A tyrosine, the only aromatic residue in the site, lies on a patch of β-strands and loops otherwise rich in threonine. The target is Coenzyme PQQ synthesis D from Actinomycetes, and the binder is a helical minibinder of 85 residues.

Target sequence: MTFALAPHVTVTTTPHGLVLLDGRSGRYWMVNGTGALVLRHLLDGGTPETAASDLTARFPNAAGAVKSDVDALVSALRDAGVTAR

Starting binder: MSKKEFNELFSELANLLKKDVKNPSEENIEKVKEILLKLKKNGEDPLQVLIDLYEVAKKKYGKKGIEIFKRYLKIYEEFEKKEGA

This is the structural model for those sequences.
Amino acid sequence: MTFALAPHVTVTTTPHGLVLLDGRSGRYWMVNGTGALVLRHLLDGGTPETAASDLTARFPNAAGAVKSDVDALVSALRDAGVTAR
Amino acid sequence: MSKKEFNELFSELANLLKKDVKNPSEENIEKVKEILLKLKKNGEDPLQVLIDLYEVAKKKYGKKGIEIFKRYLKIYEEFEKKEGA
């Protein structure tokens, strides 16, 4: 398992994306748009590669660099302290 | 909806949260759901209302406020799943 949220972080699905709540600090983050699609994919057991493939399939006319955008999102979540690893 | 109507509903949510911080109950859970649905039917965003409520609850009740907010987010998620299906 390469991606998981920290055990004190809860996820709420919303019509616009996801809300992450850190139950220890009370901080929250709203993840919308394609970021929410990627995060949902990873939480469902996907990898950055399969998330990038899913985005490409959903938005075939989008500009390249989908893999680097996925990697940047994962890094941002880790930097925010919401991942287990 | 009118500003007066909105303020009355927000005040009712705040009072329910205050009660739930002291003694959580299933009756209050149903009342919260009813208010969120009424807000949505009247053009308000229930998620934003809950976020606004959370900012108050976090200041007044600390960790207890966070815990009750997690329950209210869960209520919101469940009724949005049914609305979005």

All structures here are predicted, and each outcome comes from comparing computed interfaces rather than from measurement. Each mutant is built on and judged against the incumbent, the best design so far. Residues belong to the binder unless marked as the target's.

## Mutant 1

Problem: What follows from I51R in helix 3, with K63R and E80L in helix 4?

Solution: The mutant scores below the starting design and cannot be placed reliably on the target. I51 originally rests against target Y28 and M30, a largely nonpolar patch that probably suits a charge poorly.

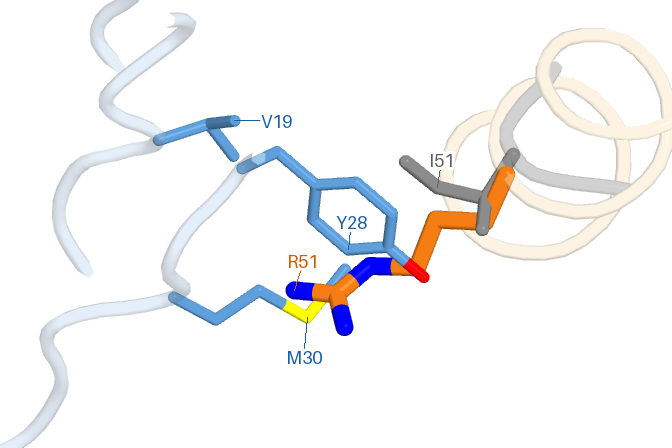
I51R overlaid on the earlier pose, with the old side chain gray, the new one orange, and target V19, Y28 and M30 blue. The close-ups each come from a single predicted structure, whose polar contacts are dashed; the description keeps to bonds found in a majority of the models.

## Mutant 2

Problem: How do E55Q in helix 3 and I66V and E77D in helix 4 fare?

Solution: They are predicted to be severely damaging, leaving no dependable pose. In the incumbent, E77 hydrogen-bonds to the side chain and backbone of target T13. Aspartate keeps the charge but may lack the reach.

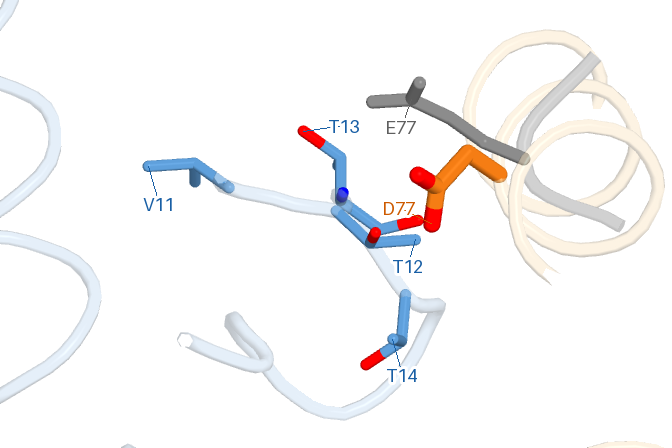
E77D overlaid on the earlier pose, beside target V11, T12, T13 and T14.

## Mutant 3

Problem: What happens with L47K and E55D in helix 3, plus E80I in helix 4?

Solution: The mutant scores far below the incumbent, and its placement is uncertain. Lysine puts a charge where L47 meets target T14, V19 and M30, while aspartate may be too short to keep E55's hydrogen bond to target Y28.

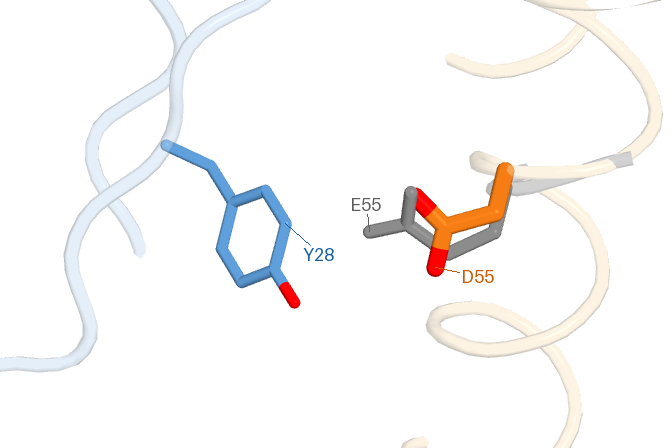
E55D overlaid on the earlier pose, beside target Y28.

## Mutant 4

Problem: What is the effect of K58R in helix 3, with K63Q and Y76Q in helix 4?

Solution: The set is predicted to be very damaging, and no convincing complex emerges. Of the original residues, only Y76 makes firm contact, against target T14, so losing its ring is a plausible cause.

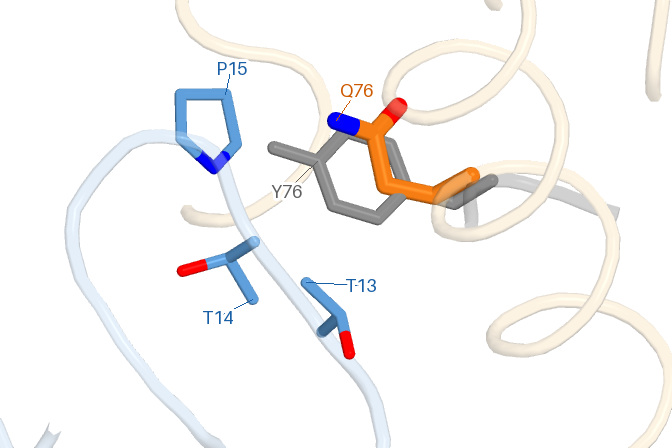
Y76Q overlaid on the earlier pose, near target T13, T14 and P15.

## Mutant 5

Problem: Where do E27K in a loop, E55K in helix 3 and L73F in helix 4 leave the design?

Solution: It scores far below the incumbent, without a trustworthy pose. Phenylalanine may be too bulky where L73 meets target T12, though either charge reversal could contribute.

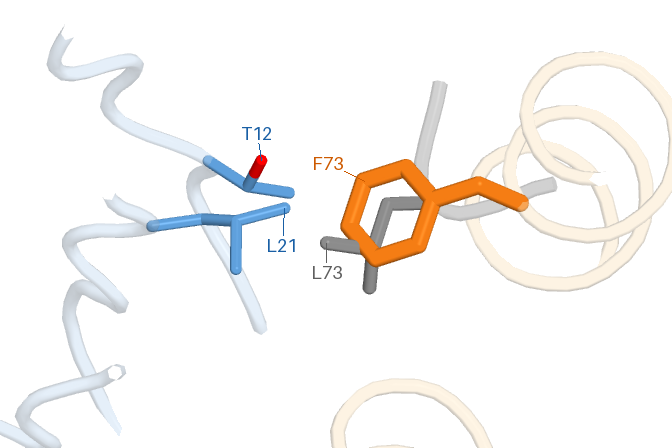
L73F beside target T12 and L21.

## Mutant 6

Problem: What comes of L47M and E55L in helix 3, with E80A in helix 4?

Solution: The combination is predicted to be strongly damaging. Leucine cannot reproduce E55's hydrogen bond to target Y28, and methionine may fit less well than L47, but the pose is too uncertain to tell.

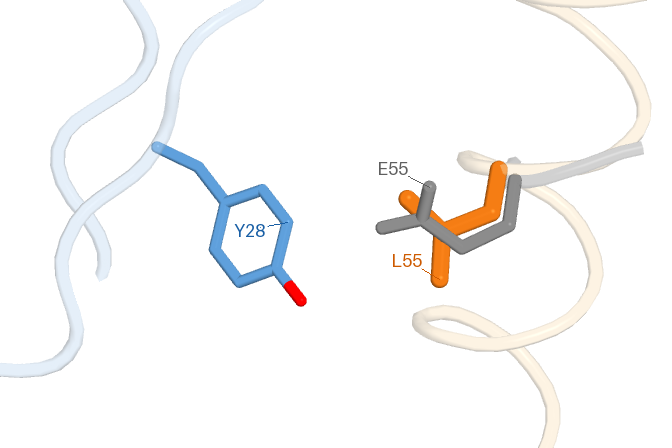
E55L overlaid on the earlier pose, next to target Y28.

## Mutant 7

Problem: How do K19E in helix 1, I51L in helix 3 and G65A in helix 4 fare?

Solution: The mutant scores above the starting design and becomes the incumbent. L51 retains the contacts with target Y28 and M30, while L47 loses target M30. Neither position 19 nor 65 steadily touches the target, so contacts do not explain the gain. Leucine and alanine may help by favoring helical structure.

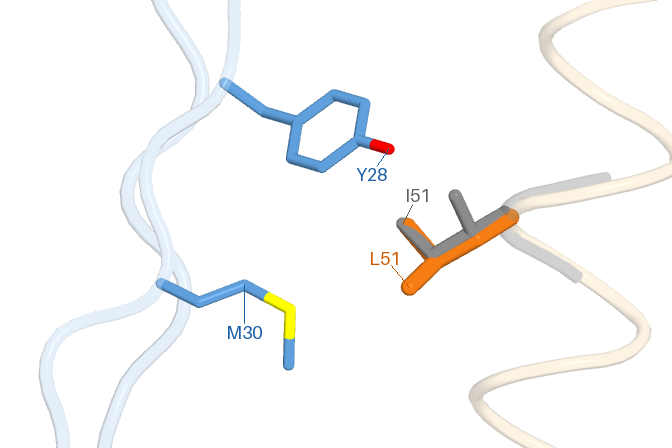
I51L beside target Y28 and M30.

## Mutant 8

Problem: What follows from L53I in helix 3, with K63Q and E80A in helix 4?

Solution: The set is predicted to be advantageous and is carried forward. Unlike the lysine, Q63 hydrogen-bonds to the backbone of target G23, and K58 gains a bond to the backbone of target G26. These may outweigh F69 and K70 leaving target L21. A80 still meets target P15, whose nonpolar ring needs no charged partner, and I53 makes no lasting contact.

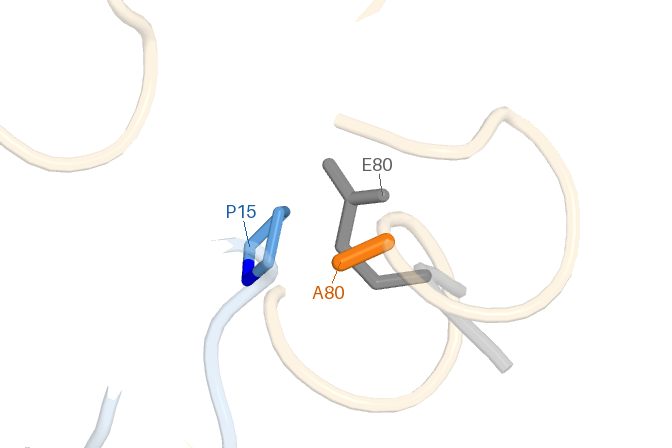
E80A beside target P15.

## Mutant 9

Problem: What happens with L36F and K40Y in helix 2, plus A85L at the C-terminus?

Solution: This mutant scores above the incumbent and replaces it. A85 only grazes target P15, whereas the longer leucine settles against it, plausibly adding hydrophobic burial. The helix 2 positions stay outside the interface. Elsewhere, E55 bonds to target Y28, F69 regains target L21 and K70 reaches target T10.

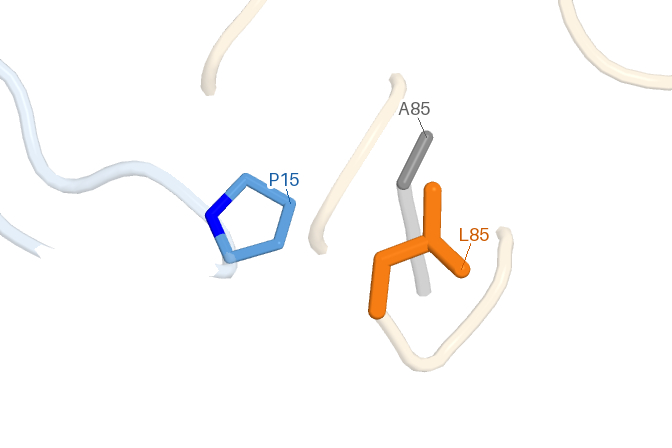
A85L beside target P15.

## Mutant 10

Problem: What is the effect of L51M, Y54F and E55K, all in helix 3?

Solution: They are predicted to be tolerated, with no real gain, so the incumbent stays. M51 keeps target Y28 and M30 and adds target V19. F54 still lies against target G26 and Y28. Positions 54 and 58 lose their hydrogen bonds to target G26, and position 55 its bond to target Y28, suggesting that packing can suffice here.

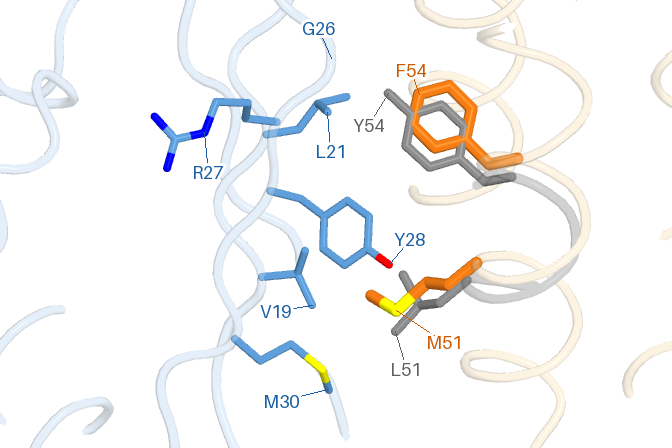
Y54F and L51M among target V19, L21, G26, Y28 and M30.

## Mutant 11

Problem: What comes of L47V in helix 3, with L73F and E77A in helix 4?

Solution: The mutant scores far below the incumbent. Alanine cannot make E77's hydrogen bonds to target T13. V47 keeps target T14 and F73 spreads onto target T10 and V19, but the binder shifts and K58 and Q63 lose their bonds to the target backbone. Wider nonpolar contact apparently does not compensate.

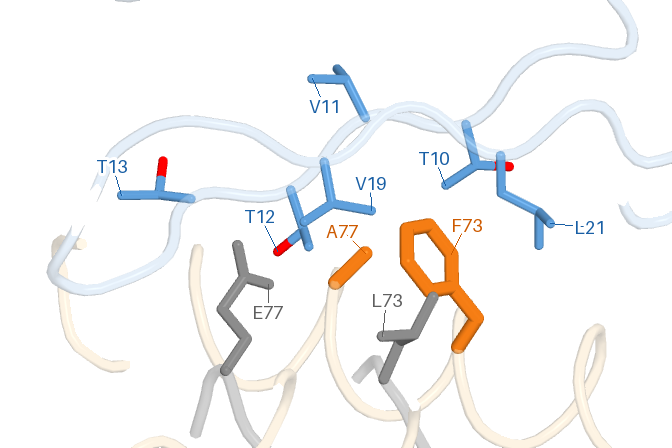
L73F and E77A with target T10, T12, T13, V19 and L21.

## Mutant 12

Problem: How do L51G and K58R in helix 3 fare alongside E77R in helix 4?

Solution: They are predicted to be damaging. Glycine has no side chain to cover target Y28 and M30, R58 touches target G26 without bonding to it, and R77 forfeits the bonds to target T13. Arginine, a hydrogen-bond donor, is probably a poor stand-in for an accepting carboxylate.

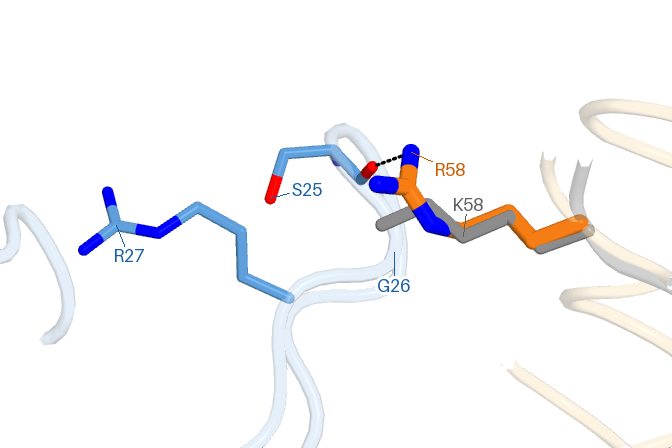
K58R near target S25, G26 and R27.

## Mutant 13

Problem: Where do L73M and E77A in helix 4, with terminal L85G, leave the design?

Solution: It scores below the incumbent. M73 trades target L21 for target V19, A77 gives up the bonds to target T13, and G85 lets go of target P15. The two shortened side chains seem the likeliest causes.

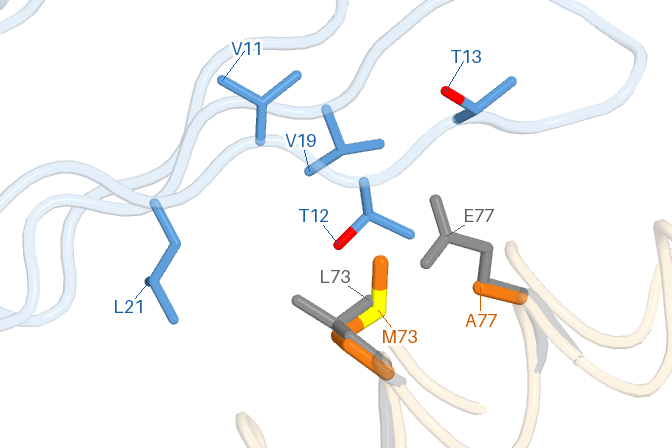
L73M and E77A with target T12, T13, V19 and L21.

## Mutant 14

Problem: What follows from K58E in helix 3, with Q63K and F69L in helix 4?

Solution: The mutant scores about level with the incumbent, which is retained. L69 covers target L21 as phenylalanine does, so a ring appears unnecessary. The hydrogen bonds from positions 58 and 63 to target G26 and G23 both vanish, suggesting that neither is essential.

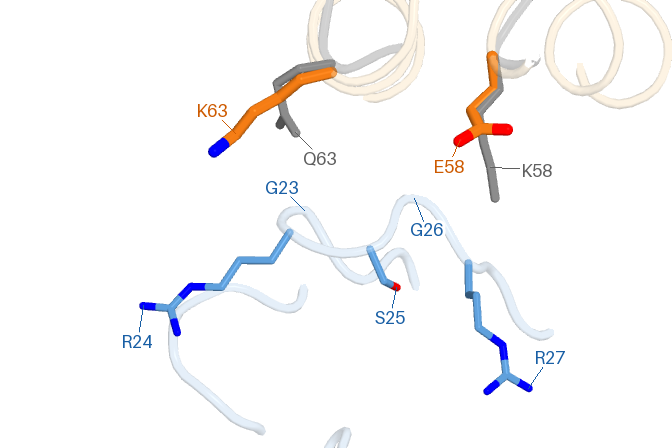
K58E and Q63K along target G23, R24, S25, G26 and R27.

## Mutant 15

Problem: What happens when helix 4 takes I66V, L73F and E77Q?

Solution: The substitutions are predicted to be highly damaging. Q77 bonds to the backbone of target V11 instead of target T13, so a similar shape seems insufficient to replace glutamate. The smaller V66 loses target G23, F73 adds target V19, and K58 and Q63 lose their hydrogen bonds.

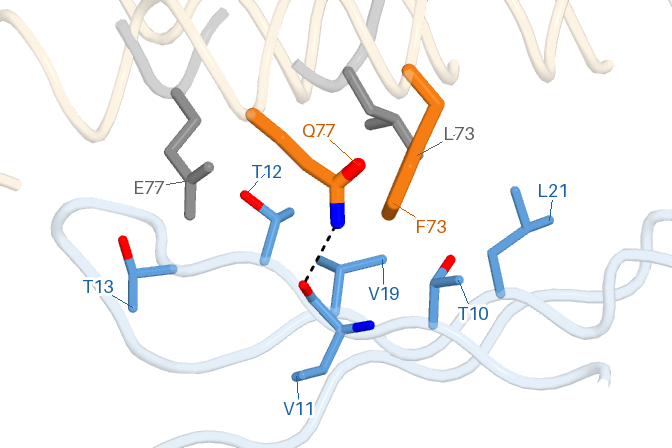
L73F and E77Q with target V11, T12, T13, V19 and L21.

## Mutant 16

Problem: What is the effect of L51V in helix 3, with I66Y and A80Y in helix 4?

Solution: The result scores far below the incumbent. V51 no longer reaches target M30, and Y66 exchanges target G26 for target L21 while K58 and Q63 lose their bonds. The ring may crowd this turn of the target. Y80 adds target T14, evidently without making up the difference.

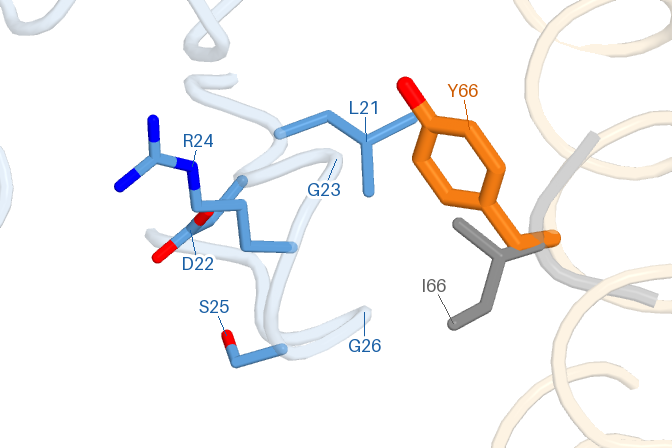
I66Y beside the target stretch from L21 to G26.

## Mutant 17

Problem: How do K58L in helix 3, L73N in helix 4 and terminal L85V fare?

Solution: Together they are predicted to be severely damaging. N73 gains a hydrogen bond to target T12 but abandons target L21, and Y76 slips off target T14. L58 cannot bond to target G26, while V85 keeps target P15. Placing a polar amide in leucine's nonpolar seat may cost more than the new bond returns.

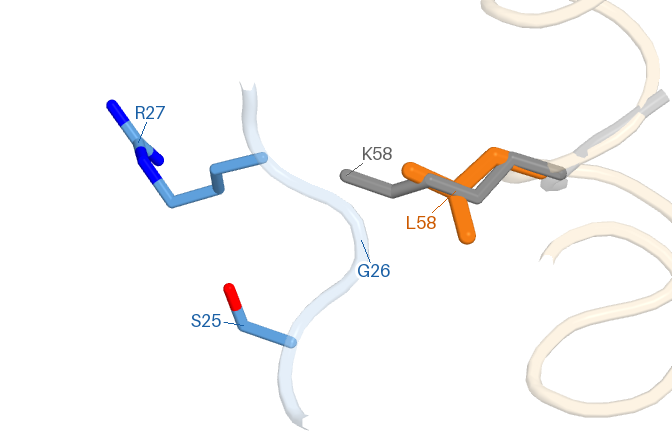
K58L near target S25, G26 and R27.

## Mutant 18

Problem: What comes of L47V and L51Y in helix 3, with F69G in helix 4?

Solution: This mutant scores far below the incumbent. V47 gains target Y28 and M30, and Y51 keeps both. However, G69 hardly reaches target L21, E55 loses its bond to target Y28, and E77 its bond to the backbone of target T13. Glycine may leave a cavity and loosen helix 4.

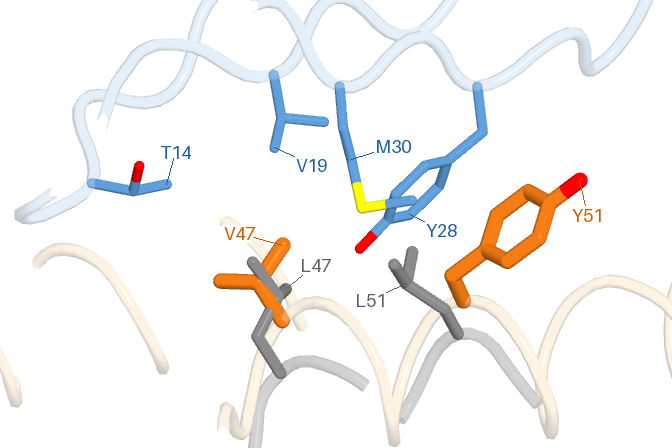
L47V and L51Y with target T14, V19, Y28 and M30.

## Mutant 19

Problem: What follows from L51R in helix 3, with I66L and K70R in helix 4?

Solution: The set is predicted to be damaging. R51 keeps leucine's partners and adds a hydrogen bond to target Y28, and L66 adds target L21. R70 loses target T10, and Y54 no longer rests on target G26. These mixed changes give no clear explanation, though partly burying a charge at position 51 may be costly.

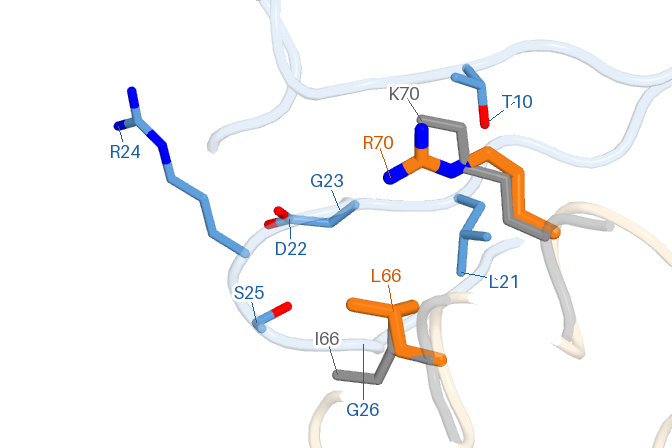
I66L and K70R with target T10, L21, G23 and G26.

## What the predictions favor

The best design is mutant 9, which scores far above the start and has a confidently predicted interface. It carries K19E, L36F, K40Y, I51L, L53I, K63Q, G65A, E80A and A85L.

Final binder: MSKKEFNELFSELANLLKEDVKNPSEENIEKVKEIFLKLYKNGEDPLQVLLDIYEVAKKKYGQKAIEIFKRYLKIYEEFAKKEGL

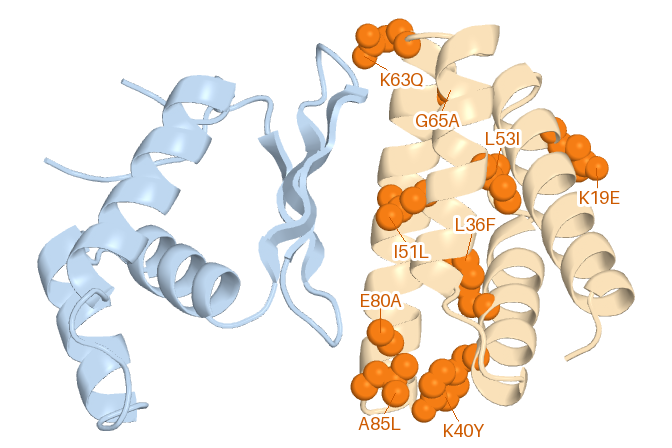
The final complex, with the target pale blue, the binder pale orange and the side chains that differ from the start as orange spheres.

Helices 3 and 4 carry the interface. Because substitutions always come in groups, each positional preference is an inference. The most consistent are glutamate at 77, bonding to target T13, and leucine at 73, against target T12 and L21. Every mutant altering either scores below its incumbent.

The predictions also favor leucine or methionine at 51 over target Y28 and M30, an aromatic ring at 54, isoleucine at 66 against target G23 and G26, and phenylalanine or leucine at 69. Around target T14 and P15, they favor L47, Y76, a small A80 and a nonpolar L85. The hydrogen bonds from positions 54, 55, 58 and 63 appear more negotiable in the final design.

They disfavor arginine or a marked size change at 51, aromatic or polar side chains at 73, glycine at contact positions, and even conservative replacements for E77.